The target is BTB/POZ domain-containing protein 19-like, from Gigaspora margarita.

Target sequence: MYCIHLFTYSSFLLTKMNNEPIQKFLNLPESSKDYDVKIKVGEKSNIKEFKVHYKILTAKSDYFKAALSSRWARRENGFIIFDKPNISPPVFEVLIKYIYTGTFSNNNEVSLFDIFNAADEIGLFEICQQVKKLLRNEALGYFRQVILNLDLSTSTSTL

Starting minibinder: MDFEKLEVKIKIENGKLIVIVPLYDKDDVTTLKIEYEFINGNSDELKRVKESAIDKFEKYLEKQ

A model of the two together, with the target as the first chain:
Amino acid sequence: MYCIHLFTYSSFLLTKMNNEPIQKFLNLPESSKDYDVKIKVGEKSNIKEFKVHYKILTAKSDYFKAALSSRWARRENGFIIFDKPNISPPVFEVLIKYIYTGTFSNNNEVSLFDIFNAADEIGLFEICQQVKKLLRNEALGYFRQVILNLDLSTSTSTL
Amino acid sequence: MDFEKLEVKIKIENGKLIVIVPLYDKDDVTTLKIEYEFINGNSDELKRVKESAIDKFEKYLEKQ
């Protein structure tokens, strides 16, 4: 019962918000009406536009502070327009969720290397450190498995 | 850097435990090689060597 209600409500908000991620639902609908930046990410058939807030982006990212505060920044109808085609929509969705909520989680649908590279480019230092830690833990976990299996397989086979 | 394709090779040679980890960065390959004197090979010695190898690898990763 409870899950069905949340699914229906979430589906309605997603449709109303025009490809806006569930992140906008968490940030309340009225905050979406005062957005002043449009960021287009991705290339060709995999392009997505994010409607976001200048104050939030520039507070969290020195890259966006420099890029969006420039007198040369492109402006249309009172919006700042910024293209970042080298970042894919799924990667940018992870980054924008972090910028707005302060939390990072990866459900294994997006490459940790892609997240790291994009976060490093836009100056999200803390998420870079968190991704490095995840990558180290995965490498260490694999190494530990190989070492422990050596005990069981190689020692007995030699004798 | 492509840690998702991390490959670890381990061999025992001339009383040494040798751990070889090829690390790929773009088109370059850097090899991490860790060697231990592994003489007599009793279960306690083997256990300590393995724990040391895990600790050294962890510390190497922290520097990256």
């Amino acid at each position: 019962m409870y899950c069905i209600h949340l699914f229906t409500y979430s589906s309605f908000l997603l449709t109303k918000m025009n490809n806006e991620p569930i992140q906008k639902f968490l940030n309340l609908p009225e905050s979406s009406k005062d957005y002043d930046v449009k960021i287009k990410v991705g290339e060709k058939s995999n392009i997505k536009e994010f409607k976001v807030h200048y104050k939030i982006l520039t507070a969290k990212s020195d890259y966006f502070k420099a890029a969006l505060s420039s007198r040369w920044a492109r402006r249309e109808n009172g919006f700042i327009i910024f293209d970042k085609p080298n970042i894919s929509p799924p990667v940018f969705e992870v980054l924008i969720k972090y910028i707005y909520t302060g939390t990072f989680s990866n459900n294994n649908e997006v490459s940790l290397f892609d997240i790291f590279n994009a976060a490093d480019e836009i100056g999200l230092f803390e998420i870079c450190q968190q991704v490095k830690k995840l990558l180290r833990n995965e490498a260490l976990g694999y190494f530990r498995q190989v070492i422990l299996n050596l005990d069981l397989s190689t020692s007995t086979s030699t004798l | 850097m492509d840690f998702e394709k991390l490959e670890v090779k381990i061999k025992i040679e001339n009383g040494k435990l040798i751990v070889i980890v090829p690390l790929y960065d773009k088109d370059d390959v850097t090899t991490l090689k860790i060697e231990y004197e592994f003489i007599n090979g009793n279960s306690d010695e083997l256990k300590r060597v393995k724990e040391s190898a895990i600790d050294k690898f962890e510390k190497y990763l922290e520097k990256q």

Every structure and binding outcome here is a computed prediction, not a measurement.

## Positions 21, 50 and 57

With binder Val21 to Phe, Lys50 to Asn and Phe57 to Met, is predicted binding tighter, looser or the same?

Result: Looser. Position 21 lies on the binder's second strand, and the other two on its helix. Neither this variant nor the starting design docks convincingly, so contacts cannot explain the drop. The starting design remains the baseline.

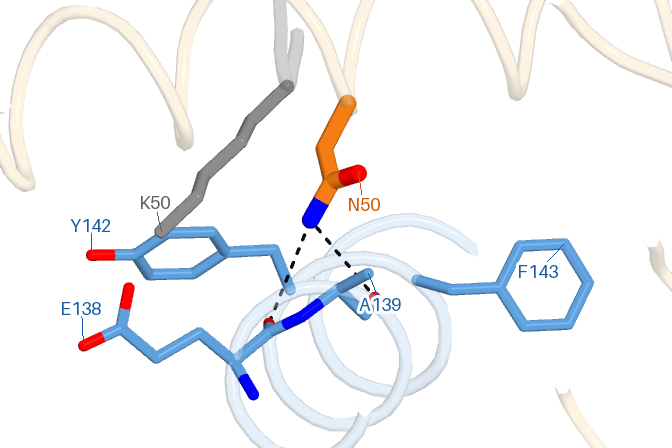
Lys50 to Asn with the designs superimposed, showing the old side chain in gray, the new in orange, and target Glu138, Ala139, Tyr142 and Phe143 in blue. Each close-up shows one of several predicted models, with close polar atoms joined by dashes; the description keeps to bonds found in a majority of the models.

## Position 58

Is the Glu58 to Asp variant predicted to bind more strongly?

Result: No, it appears to bind more weakly. This helix substitution keeps the negative charge on a shorter side chain. With no reliable placement for either design, the cause is unclear.

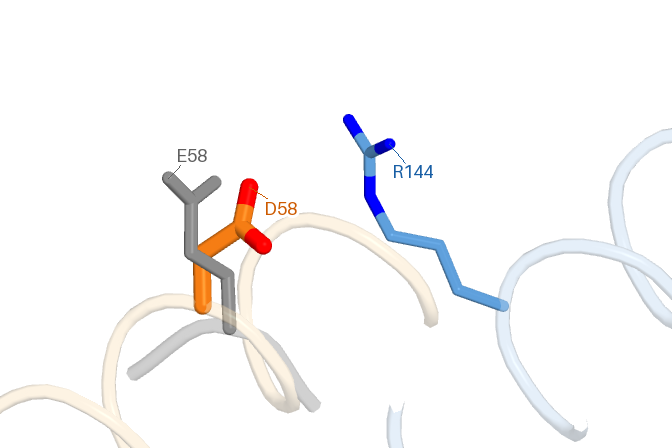
Binder Glu58 to Asp, shown with target Arg144.

## Positions 8, 54 and 64

How do Val8 to Trp, Ile54 to Gln and Gln64 to Ser look for binding?

Result: Poor; predicted binding deteriorates. The variant adds bulk to the first strand, makes a hydrophobic helix position polar and shortens the last side chain. The docking is still uncertain, and no single substitution can be blamed.

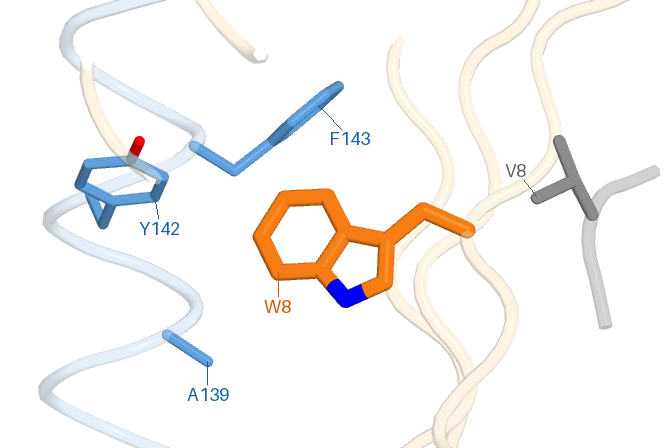
Binder Val8 to Trp with the designs superimposed, beside target Ala139, Tyr142 and Phe143.

## Position 46

What is the verdict on Leu46 to Phe: tighter, looser or the same?

Result: Tighter, by prediction. The binder now takes up a credible position, with Phe46 on its helix resting against the target loop at Leu150, Asp151 and Leu152. A broad aromatic ring may give those leucines a better surface to settle on. This variant becomes the baseline.

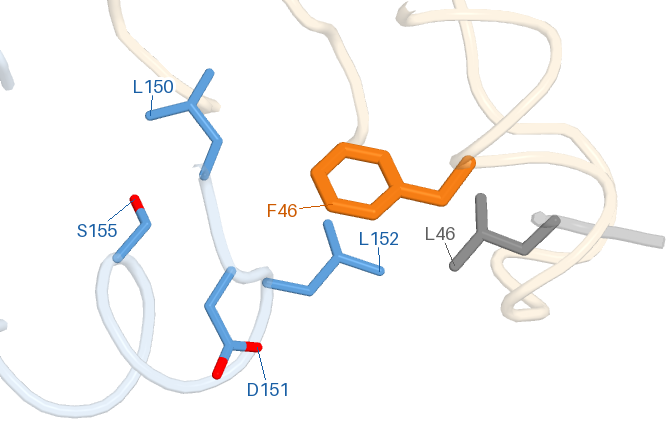
Binder Leu46 to Phe, with target Leu150, Asp151, Leu152 and Ser155.

## Position 58 again

Is Glu58 to Leu predicted to strengthen binding?

Result: No, binding appears weaker. In the baseline, Glu58 lies against target Leu140. Leucine might seem a natural partner there, but the variant no longer docks reliably. Since aspartate also fared worse in the starting design, both length and polarity may matter.

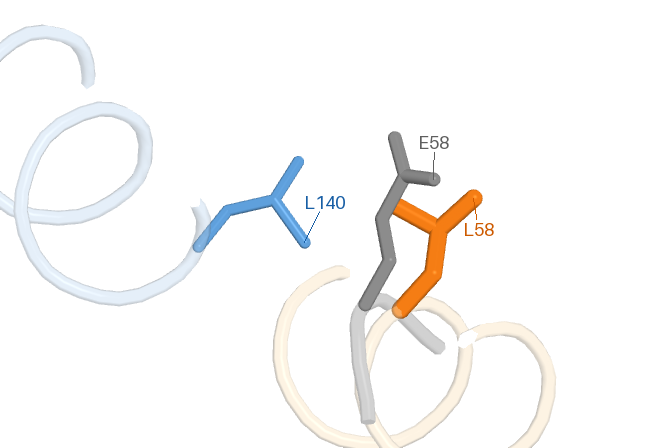
Binder Glu58 to Leu, beside target Leu140.

## Position 57

How does Phe57 to Trp look for binding?

Result: Very poor; predicted binding deteriorates sharply. Phe57 extends from the helix to a hydrophobic cluster of target Leu6, Leu140 and Phe143. With tryptophan, the binder's placement becomes uncertain, perhaps because the larger double ring cannot fit there.

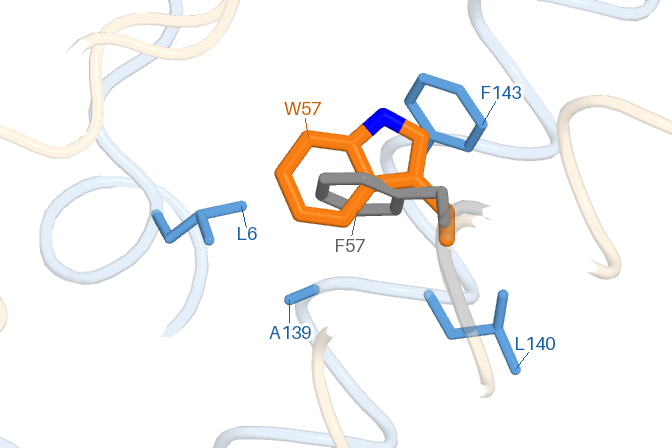
Binder Phe57 to Trp, with target Leu6, Ala139, Leu140 and Phe143.

## Positions 4, 12 and 50

Do Glu4 to Met, Ile12 to Lys and Lys50 to Leu leave binding tighter, looser or the same?

Result: Far looser, in the model. In the baseline, first-strand residues Glu4 and Ile12 touch target Phe113 and Leu152, respectively. Lys50 lies along target Ile147, Leu148 and Leu150, hydrogen-bonding to the backbone of both leucines.

The variant has no dependable binding mode. A leucine side chain cannot make those bonds, and Lys12 puts a charge at a hydrophobic contact, but the effects cannot be separated.

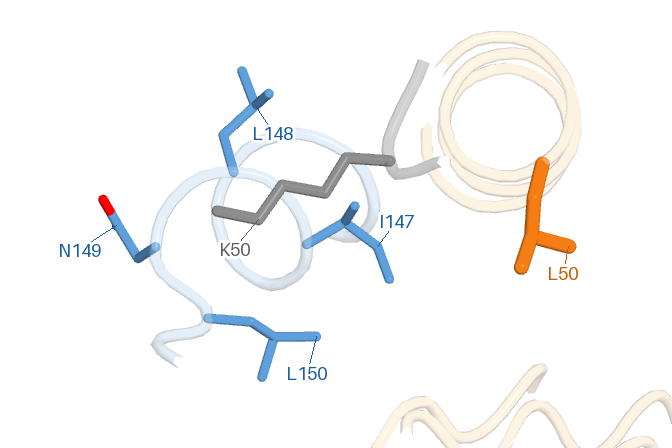
Binder Lys50 to Leu with the designs superimposed, beside target Ile147, Leu148, Asn149 and Leu150.

## Position 9

Is the Lys9 to Asp variant expected to bind more strongly?

Result: No, it appears to bind more weakly. Lys9, on the first strand, leans against target Cys3. Aspartate shortens the side chain and reverses its charge, and either change could be why the docking becomes unreliable.

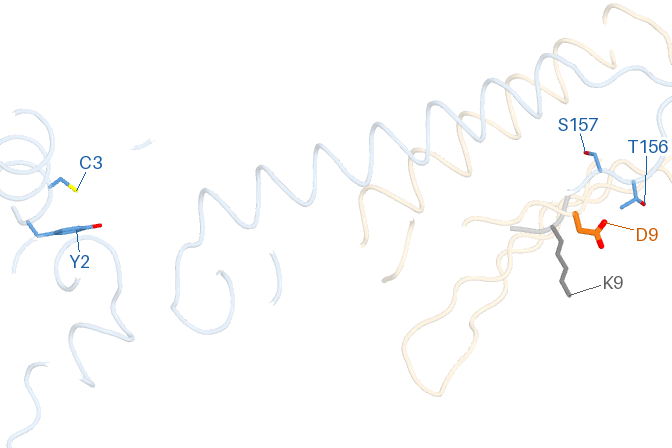
Binder Lys9 to Asp, with target Tyr2, Cys3, Thr156 and Ser157.

## Position 2

How does Asp2 to Val look for binding?

Result: Promising; predicted binding improves. Asp2, in the binder's opening loop, has no consistent partner, whereas valine nestles against target Phe113 and Phe116. A nonpolar side chain probably suits these rings better than a carboxylate.

Nearby, binder Leu6 and Val8 gain backbone hydrogen bonds with target Phe7 and His5, respectively. Binder Glu7 meets target Ile4, while binder Phe3 leaves target Leu135. Val2 joins the baseline.

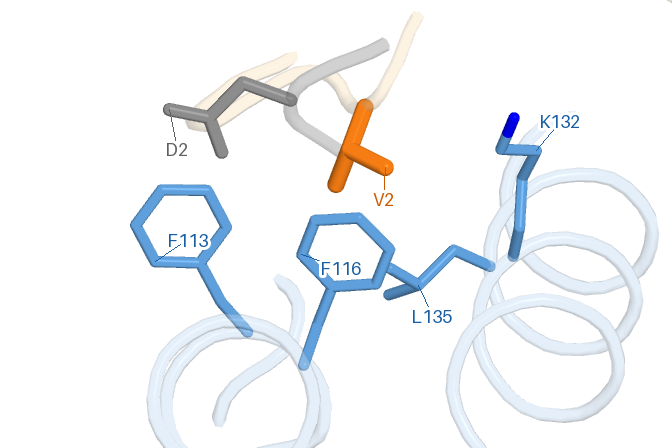
Binder Asp2 to Val with the designs superimposed, beside target Phe113, Phe116, Lys132 and Leu135.

## Position 44

What is the verdict on Asp44 to Lys: tighter, looser or the same?

Result: About the same, by prediction. Neither side chain at this helix position keeps contact with the target, which may be why reversing the charge matters little. Binder Phe3 picks up a contact with target Tyr9, but the baseline keeps Asp44.

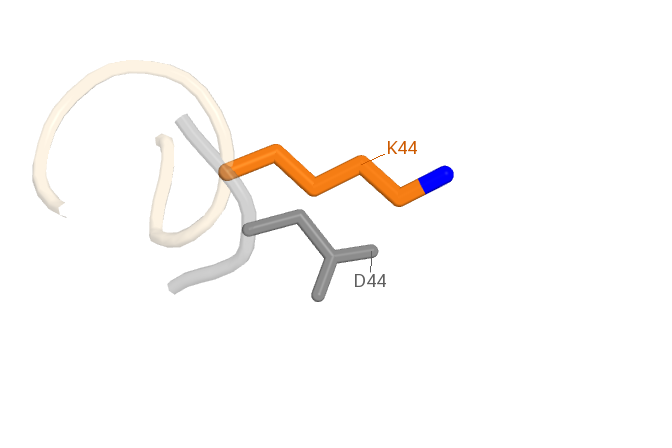
Binder Asp44 to Lys, with no target residue near enough to show.

## Position 62

Is Glu62 to Asp predicted to strengthen binding?

Result: Yes, binding appears stronger. Glu62, late in the helix, makes no lasting contact, but Asp62 forms a salt bridge with target Arg136. Binder Glu58 now also touches and pairs with that arginine, while binder Glu7 loses target Ile4. The shorter acid may let both negative charges gather around Arg136. Asp62 is carried forward.

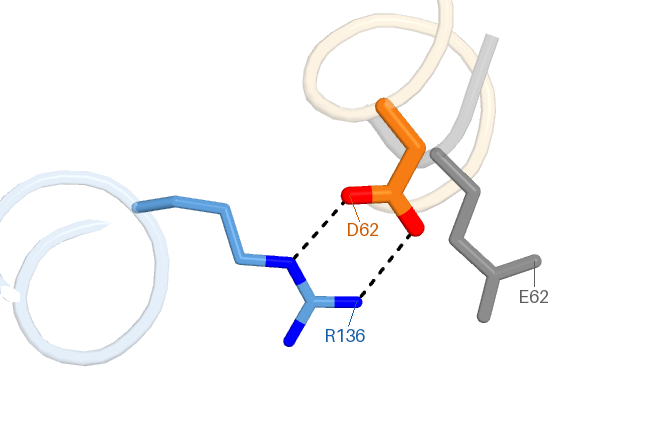
Binder Glu62 to Asp, beside target Arg136.

## Positions 3, 10 and 41

How do Phe3 to Tyr, Ile10 to Ala and Gly41 to Lys look for binding?

Result: Promising; modelled binding improves. In the opening loop, Phe3 touches target Tyr9 and Ala139. Tyr3, with its added hydroxyl, sits against target Leu135 and Ala139 and hydrogen-bonds to their backbones. On the first strand, Ala10 still meets target Leu150 but loses Ile10's backbone hydrogen bond with target Cys3. Loop position 41 only grazes target Leu152, before and after.

The binder also shifts, bringing its Val8 against target Tyr142, and its Ile34 and Ala53 against target Phe143. The new bonds and aromatic coverage could both help, though no substitution can take sole credit. All three enter the baseline.

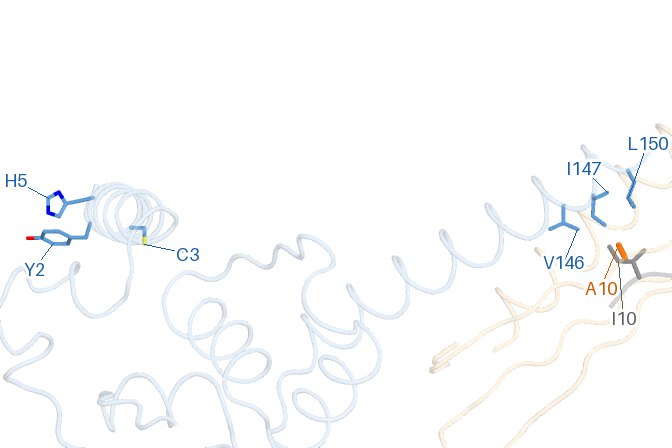
Binder Ile10 to Ala, with target Tyr2, Cys3, His5, Val146, Ile147 and Leu150.

## Position 13

Does Glu13 to Gln make predicted binding tighter, looser or the same?

Result: About the same. Glu13, on the first strand, only brushes target Thr158, and neutral glutamine finds no regular partner. The charge seems to contribute little at this fringe of the interface, and Glu13 stays.

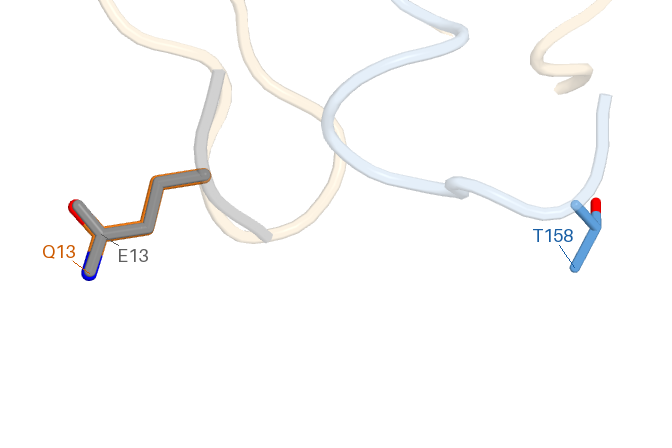
Binder Glu13 to Gln, shown with target Thr158.

## Position 12

Is the Ile12 to Pro variant predicted to bind more strongly?

Result: No, it appears comparable. Ile12 skims target Asp151, Leu152 and Thr158. Proline settles against Leu152, and binder Val8 gains a backbone hydrogen bond with target Ser157. Proline often disturbs strands, which might offset these gains. The baseline is unchanged.

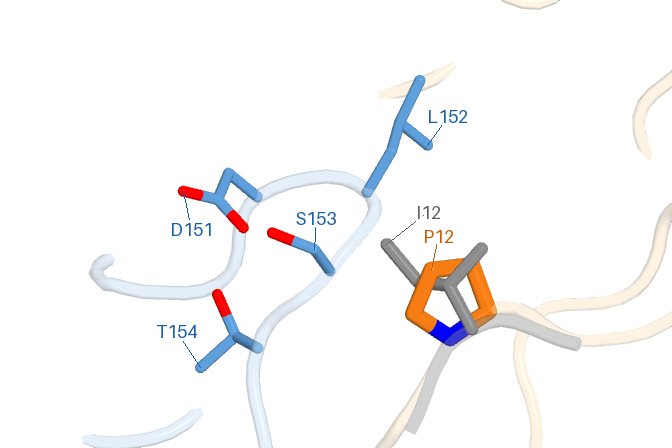
Binder Ile12 to Pro, with target Asp151, Leu152, Ser153 and Thr154.

## Position 46 again

How does Phe46 to Tyr look for binding?

Result: Unremarkable, with predicted binding essentially unchanged. Tyrosine keeps the contact with target Leu152 but trades Leu150 and Asp151 for Ser153. This target loop seems to accept either aromatic ring, and Phe46 is retained.

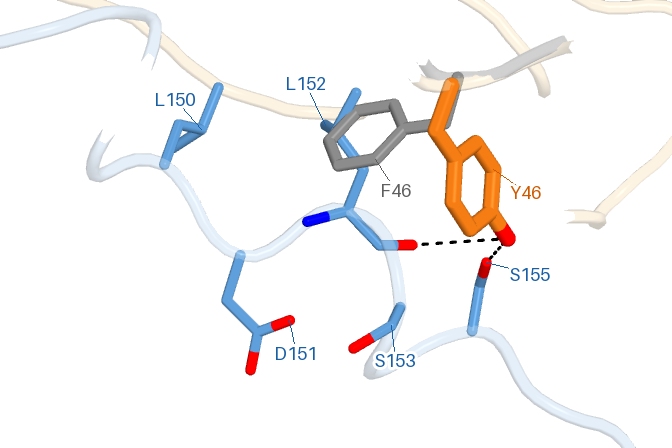
Binder Phe46 to Tyr, with target Leu150, Asp151, Leu152, Ser153 and Ser155.

## Position 4

What is the verdict on Glu4 to Asp: tighter, looser or the same?

Result: About the same, in the model. Both acids rest against target Phe113, suggesting that this contact does not need glutamate's extra length. Glu4 stays.

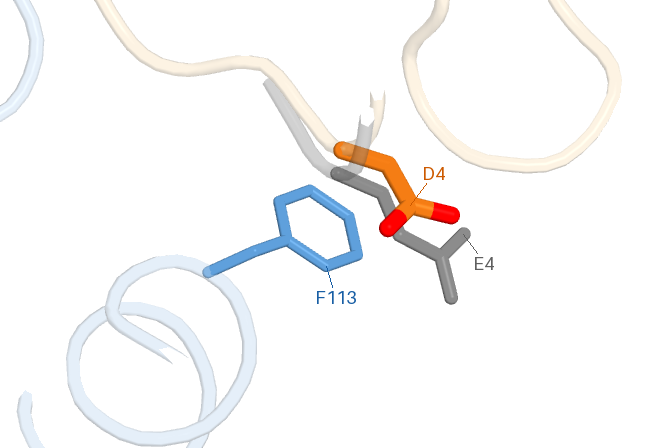
Binder Glu4 to Asp, beside target Phe113.

## What the predictions favor

The best design combines Asp2 to Val, Phe3 to Tyr, Ile10 to Ala, Gly41 to Lys, Leu46 to Phe and Glu62 to Asp. Its predicted binding is far better than the starting design's, and its interface is modelled with confidence.

Final sequence: MVYEKLEVKAKIENGKLIVIVPLYDKDDVTTLKIEYEFINKNSDEFKRVKESAIDKFEKYLDKQ

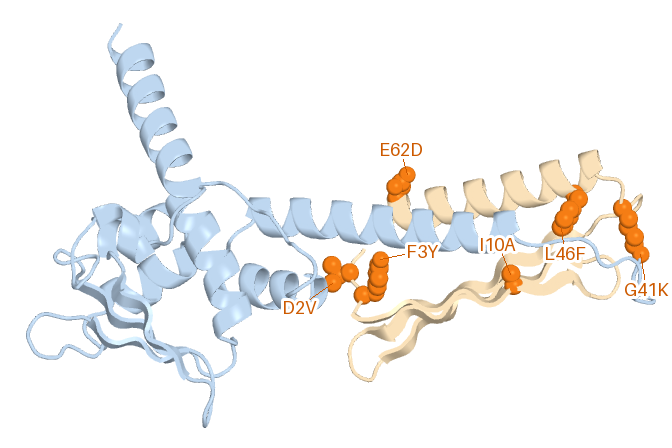
The final complex, with the target in pale blue, the binder in pale orange and side chains that differ from the start as orange spheres.

The predictions favor hydrophobic coverage of the target helix around Leu140, Phe143 and Ile147. Binder Ala53, Ile54, Phe57 and Leu61 supply it from the helix, with Val8, Val19, Val21 and Ile34 from the strands. To either side, they favor Phe or Tyr at binder position 46 against target Leu152, and a nonpolar valine at position 2 against target Phe113 and Phe116.

Polar contacts complete the favored interface. Binder Glu58 and Asp62 pair with target Arg136, while binder Lys50 and Tyr3 hydrogen-bond to the target backbone, although neither of those two is tested alone.

The predictions argue against tryptophan at binder position 57, leucine or aspartate at 58, and aspartate at 9, and both variants that replace Lys50 fare worse. The single substitutions at positions 4, 12, 13 and 44 are tolerated but bring no predicted gain.